# Side-chain swaps in a minibinder against a cytochrome b5 domain protein

The target is a cytochrome b5 heme-binding domain-containing protein from Endopterygota.

Target sequence: MSDSVIRYSLADVAKCNGKNGTKTWIVIYDNVYDVTDYMQQHPGGPELLEEYAGKDATSGFDDFGHSSDAKKMLKKYLIGELQDNLFSNNLRQVYTLKNAS

Starting binder sequence: EARRLIMGMRDNIVRTGNWSLASDYHRALRRVAESDDDGGDEAVVREYAALGADAELLRSLIRFIRRNGRTRAERLSIHAKLSLALFFELMAAQ

Modelled complex:
């Protein structure tokens, strides 16, 4: 893992919504994931993300839960962190992840 | 309840190897979520079961959406979250 961290705004993320040939990014807590390569390999994948592509997907990720394997697999698609956002309670998870060994 | 339904869809897709069923579940549930009238729900079940979806699972999913979403907006929110959760579990199953 690189020790450098690239930070993106929500506006940067919104540009990558899978439409018009763009990449597909999602935000979970303060982590930005690029899932474009996964989507290209799997029919039906793009439709499942329709409402969250290019957006903060934290509530959808949390509300119905997820397996630990799902959380582990997401790390493979991590490209950076969300910039500090005073209007998002989920930004504080970035500090928790940085402090985890 | 939602976890069991999500994992049911994932298991159906993984066991059959038919990843197109992810789109089929998404589309079936969207048609239900968009409709205030449940009169067409069984037709949706039959249509998508013919494509390989699990009919009893679809009925359980539809019941879940309608019991928890009284407005169209609420049902569409539930549908979007079920689809997102399925996406993550299919990613994990790879």

All structures and effects on binding here are computed, and none has been checked by experiment.

## The fifth helix and the tail

We begin with L84M, in the binder's fifth helix, where Leu84 rests against target Tyr52 and Gly60. The mutant shows essentially unchanged predicted binding, so the starting design remains the parent sequence, the best so far and the basis for the next swap. Methionine keeps those contacts and reaches on to target Leu49, Ala57 and Phe61, while binder Gln94 stops leaning on target His42. Touching more of the target from here apparently brings no net benefit.

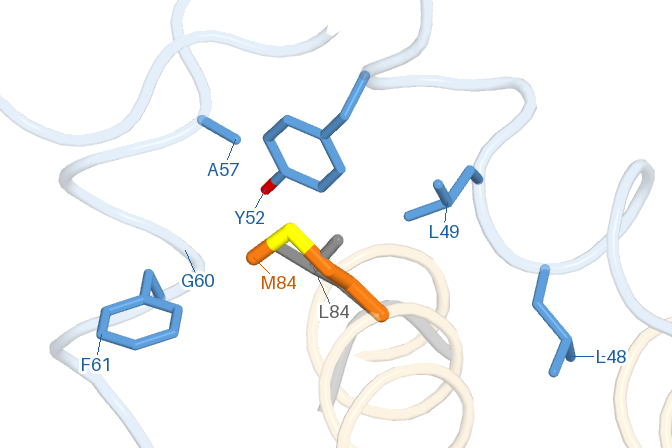
L84M near target Leu49, Tyr52, Ala57, Gly60 and Phe61, with the old side chain gray, the new one orange and target residues blue. In every panel, a dashed line is a polar contact in that particular model; only those that persist from model to model count as bonds in the text.

Farther along the helix, M91L replaces a methionine that lies among target Tyr38, Met73, Leu74 and Tyr77 and hydrogen-bonds to Tyr38 through its backbone. With this swap, affinity is expected to increase, and Leu91 enters the parent sequence. Leucine keeps the same partners, while binder Gln94 trades its packing against target His42 for a hydrogen bond to target Tyr77. That bond may contribute, and the less flexible leucine may also give up less freedom on settling into this hydrophobic site.

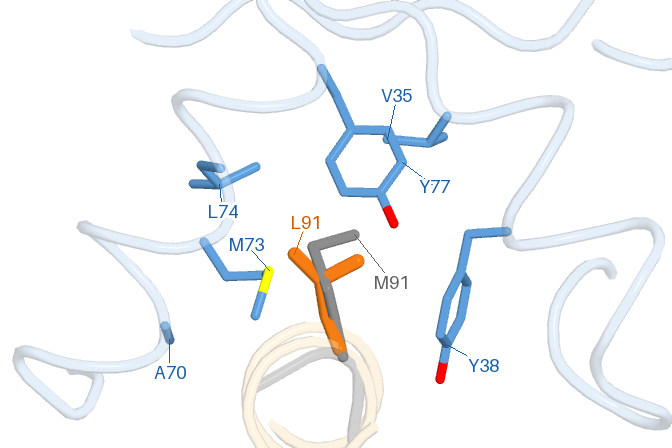
M91L among target Tyr38, Met73, Leu74 and Tyr77.

K81Y changes a fifth-helix lysine that lies along target Gly60, Asp63 and Phe64 and forms a salt bridge with Asp63. The prediction places this mutant far below the parent sequence. Tyrosine retains only Gly60, and binder Ile78, Leu82 and the binder's own Phe64 all lose touch with target Phe64. New contacts appear from binder Ala22, Ser23 and Ala80 to target Gly44, Glu47 and Tyr52, respectively. Probably the bulky neutral ring both forfeits the charge pairing and shifts how the binder sits.

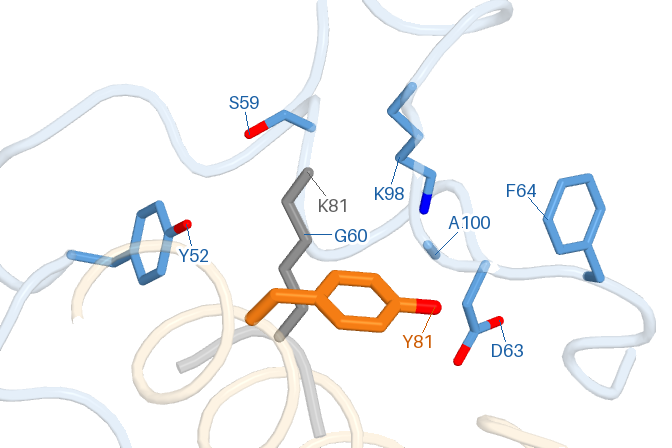
K81Y with target Tyr52, Gly60, Asp63 and Phe64.

In the binder's tail, Q94Y replaces the glutamine that touches target Tyr38 and hydrogen-bonds to Tyr77. The change hurts modelled binding. Tyrosine meets target Tyr38, Gln41 and His42, and its hydrogen bond goes to Gln41. The link to Tyr77 is gone, and these new contacts seem a poor exchange for it.

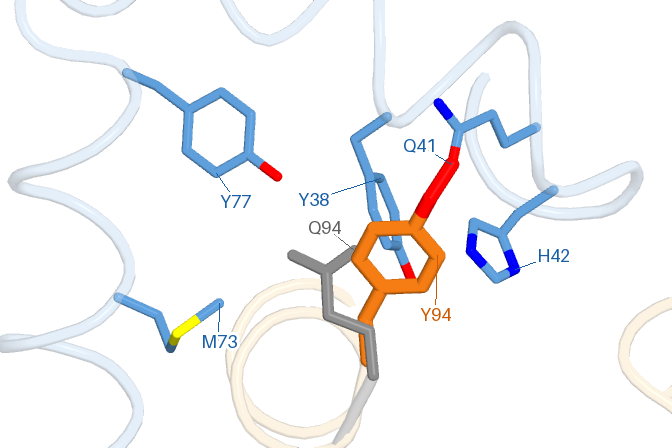
Q94Y beside target Tyr38, Gln41, His42 and Tyr77.

## The surfaces around target Val35 and Ser67

F87T takes us back to the fifth helix, where binder Phe87 spans target Val35, Tyr38, Met39, Leu48 and Leu49. This mutant shows poorer binding in the model. Threonine touches only Leu49, and binder Gln94 loses its hydrogen bond to target Tyr77. A short, partly polar side chain presumably leaves much of this hydrophobic pocket empty.

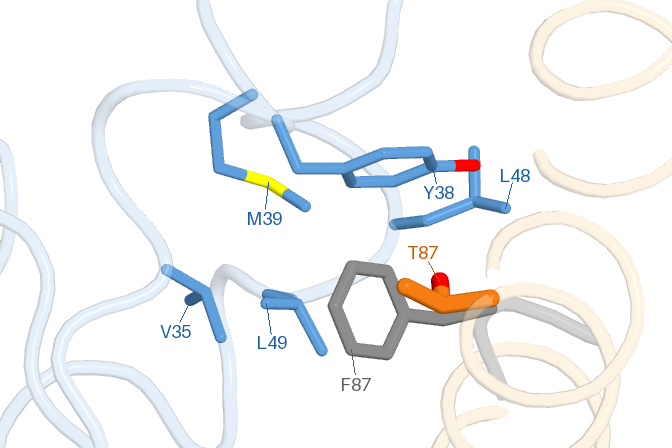
F87T with target Val35, Tyr38, Met39, Leu48 and Leu49.

F87L puts leucine in place of the same ring, in the same pocket. The computed verdict is reduced binding. Leucine holds on to target Tyr38, Met39, Leu48 and Leu49 but misses Val35, and the hydrogen bond from binder His26 to target Glu50 disappears. Hydrophobicity alone seems insufficient, and the ring's reach or flat shape may matter too.

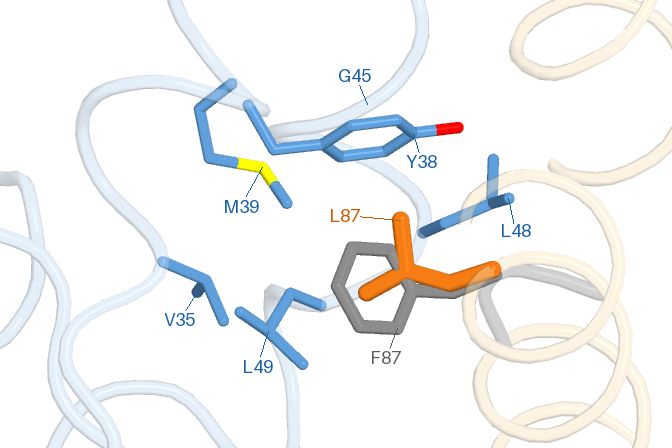
F87L among target Val35, Tyr38, Met39, Gly45, Leu48 and Leu49.

On the same helix, E89M replaces a glutamate that hydrogen-bonds to the backbone and side chain of target Ser67. The mutant shows reduced predicted binding to the target. Methionine finds no lasting partner, and binder Ile78 parts from target Phe64. The likely reason is that a thioether is a much weaker hydrogen-bond acceptor than a carboxylate.

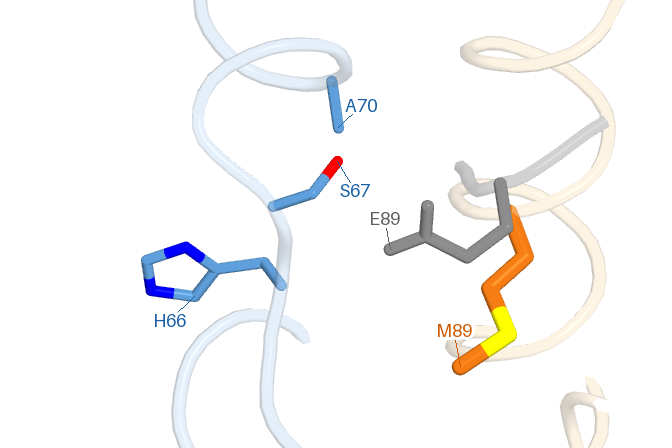
E89M beside target His66, Ser67 and Ala70.

F87I substitutes a beta-branched side chain for the binder ring lying between target Val35, Tyr38, Met39, Leu48 and Leu49. With this swap, affinity is expected to decrease. Isoleucine adds a backbone hydrogen bond to Tyr38 and keeps the pocket contacts except Val35, while binder Gln94 loses its bond to target Tyr77. Like leucine, it appears too short to fill the site.

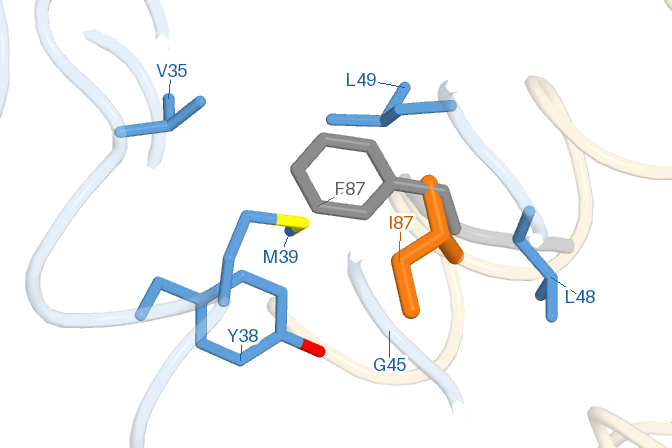
F87I with target Val35, Tyr38, Met39, Gly45, Leu48 and Leu49.

## The helix opposite target Gly60 and Ser67

L84A trims the binder leucine that rests against target Tyr52 and Gly60. The prediction places this mutant above the parent sequence, so Ala84 is carried forward alongside Leu91. Alanine still touches both residues, although binder Lys81 no longer meets Gly60. The contacts do not explain the gain. Since the longer methionine brought no advantage, one possibility is that a small side chain with a strong helical preference lets the helix seat more comfortably.

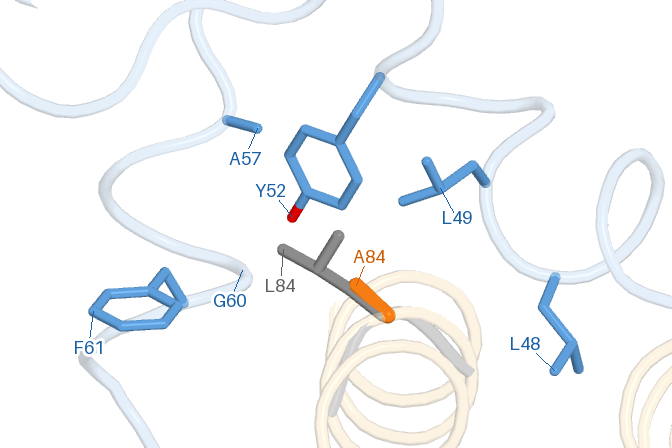
L84A near target Leu49, Tyr52, Ala57, Gly60 and Phe61.

In this new parent sequence, E89T replaces the glutamate bonded to target Ser67 with threonine. The change is predicted to hurt binding. Threonine makes no persistent contact with the target, and binder Ile78 again leaves target Phe64. Its hydroxyl can form hydrogen bonds but probably cannot reach. Taken with the methionine mutant, this suggests that the position needs both length and a good acceptor.

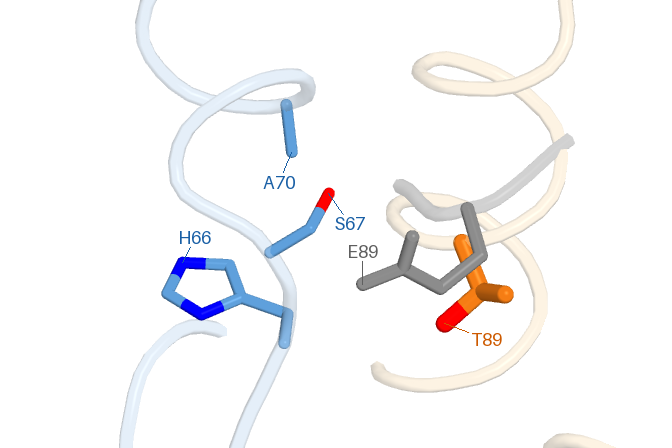
E89T beside target His66, Ser67 and Ala70.

## Outlying positions and hydrophobic contacts

D24L lies in the binder's second helix, where Asp24 has no regular partner on the target. The mutant shows about the same computed binding, and the parent sequence stands. Leucine also stays clear of the target, which probably accounts for the result. A backbone hydrogen bond appears from binder Leu90 to target Tyr38 without evident benefit.

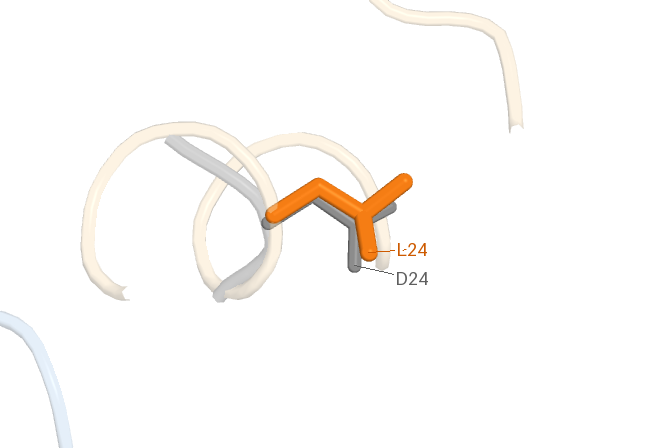
D24L, with no target residue close enough to be drawn.

F87Y adds a hydroxyl to binder Phe87, which in the current parent sequence touches target Gly45 as well as Val35, Tyr38, Met39, Leu48 and Leu49. The modelled verdict is reduced binding. Tyrosine loses Val35 and Gly45 while keeping the rest. The hydroxyl may be awkward to bury in these largely nonpolar surroundings, displacing the ring.

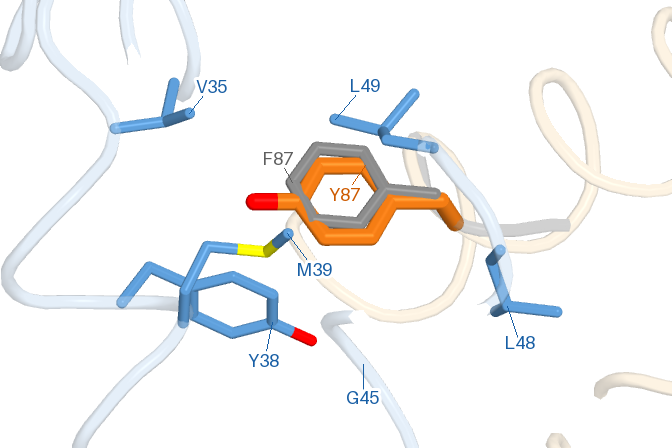
F87Y among target Val35, Tyr38, Met39, Gly45, Leu48 and Leu49.

F87I now comes up again, removing the ring from that pocket with Ala84 present in the binder. This mutant shows greatly reduced predicted binding. The binder cannot be placed reliably on the target, so there are no new contacts to interpret. The penalty is larger than it was with Leu84, perhaps because losing bulk at both positions, a helical turn apart, leaves too little to locate the helix.

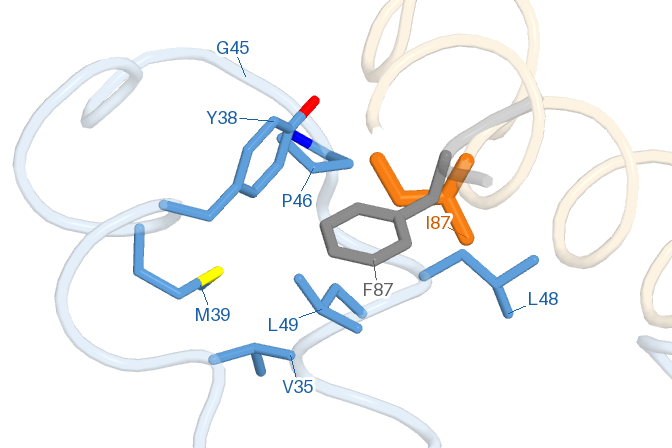
F87I with target Val35, Tyr38, Met39, Gly45, Pro46, Leu48 and Leu49.

S20R puts arginine on the second helix, at a serine with no sustained target contact. Affinity is expected to stay about where it is, and the swap is not kept. Despite its length and charge, arginine finds no partner on the target either, and presumably remains in solvent.

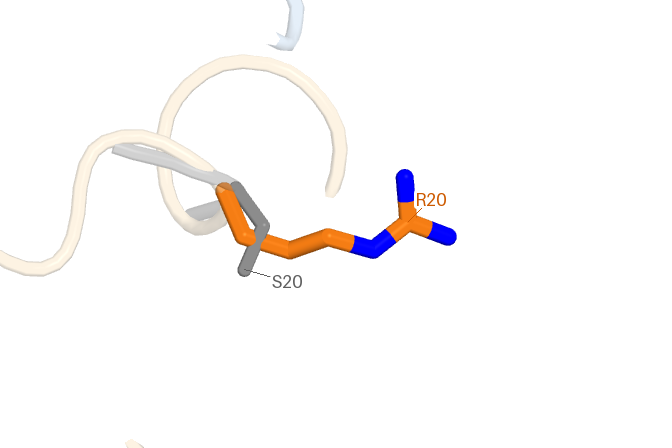
S20R, with no target residue near enough to appear.

F88Y alters the fifth-helix phenylalanine that nestles among target Ile26, Ile28, Phe61 and Leu74. The calculation places this mutant below the parent sequence. Tyrosine keeps Ile26, Ile28 and Phe61 but loses Leu74, and a new backbone hydrogen bond from binder Leu90 to target Tyr38 does not compensate. As at position 87, a hydrophobic pocket seems to accommodate the hydroxyl poorly.

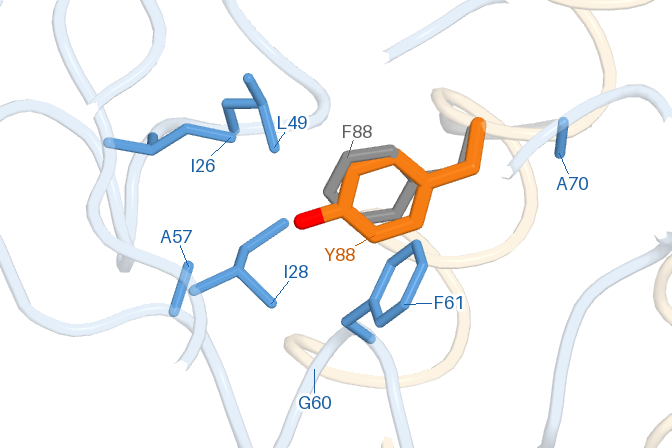
F88Y near target Ile26, Ile28 and Phe61.

In the binder's third helix, L51R replaces a leucine that does not engage the target. The change is roughly neutral for predicted binding, and the parent sequence keeps leucine. Arginine makes no lasting target contact either, so the position probably lies too far from the interface to matter.

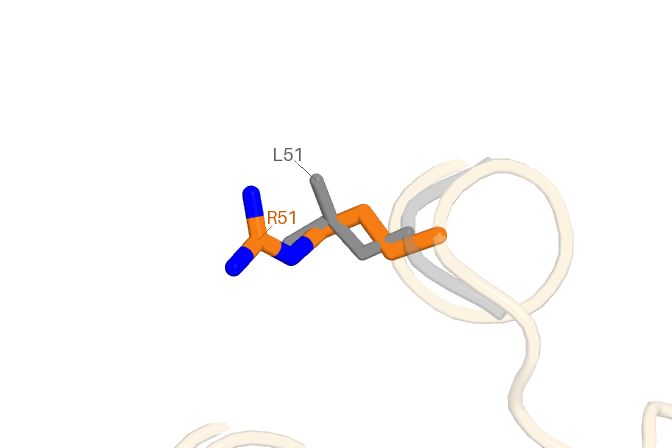
L51R, with no target residue within drawing range.

L82I exchanges a fifth-helix leucine, which leans against target Phe64, for its isomer. The mutant shows essentially unchanged modelled binding and is not carried forward. Isoleucine touches the same ring, suggesting that this contact tolerates either branching pattern.

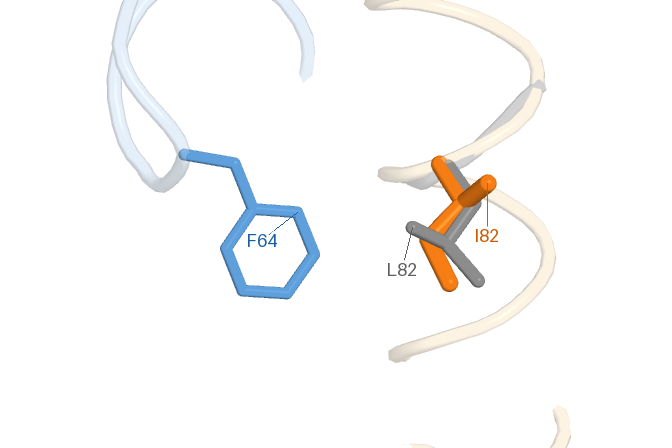
L82I beside target Phe64.

## The interface as a whole

The best design carries M91L and L84A. It is predicted to bind far better than the starting design, and its interface is modelled with confidence.

Final binder sequence: EARRLIMGMRDNIVRTGNWSLASDYHRALRRVAESDDDGGDEAVVREYAALGADAELLRSLIRFIRRNGRTRAERLSIHAKLSAALFFELLAAQ

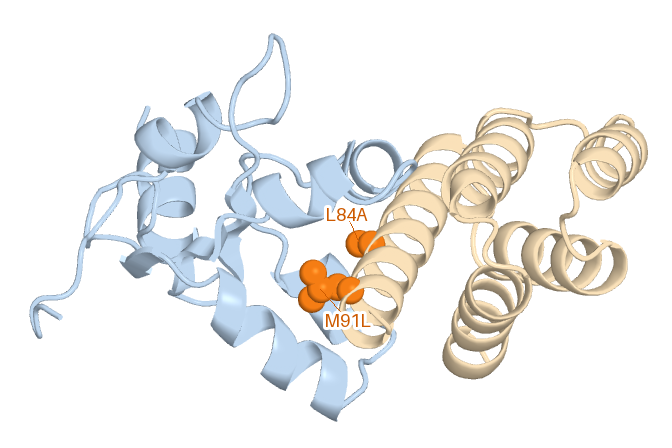
The final complex, with the target pale blue, the binder pale orange and the changed side chains, Ala84 and Leu91, as orange spheres.

The predictions favor a helix that presents phenylalanines to the target's hydrophobic pockets: binder Phe87 toward target Val35, Tyr38, Met39, Leu48 and Leu49, and binder Phe88 toward target Ile26, Ile28, Phe61 and Leu74. Around them, they prefer a small alanine at binder position 84 and leucine over methionine at 91, while either leucine or isoleucine serves at 82.

They also favor long polar side chains matched to particular partners: binder Lys81 with target Asp63, binder Glu89 with target Ser67, and binder Gln94 with target Tyr77. The second helix adds salt bridges from Arg27 and Arg30 to target Glu47 and Glu50, though no mutant tests their importance.

On this computed evidence, avoid smaller side chains at binder position 87, tyrosine at 81, 87, 88 or 94, and residues at 89 that cannot bond to target Ser67. Expect little from swaps at 20, 24 or 51, and do not assume that a side chain helps simply because it touches more of the target.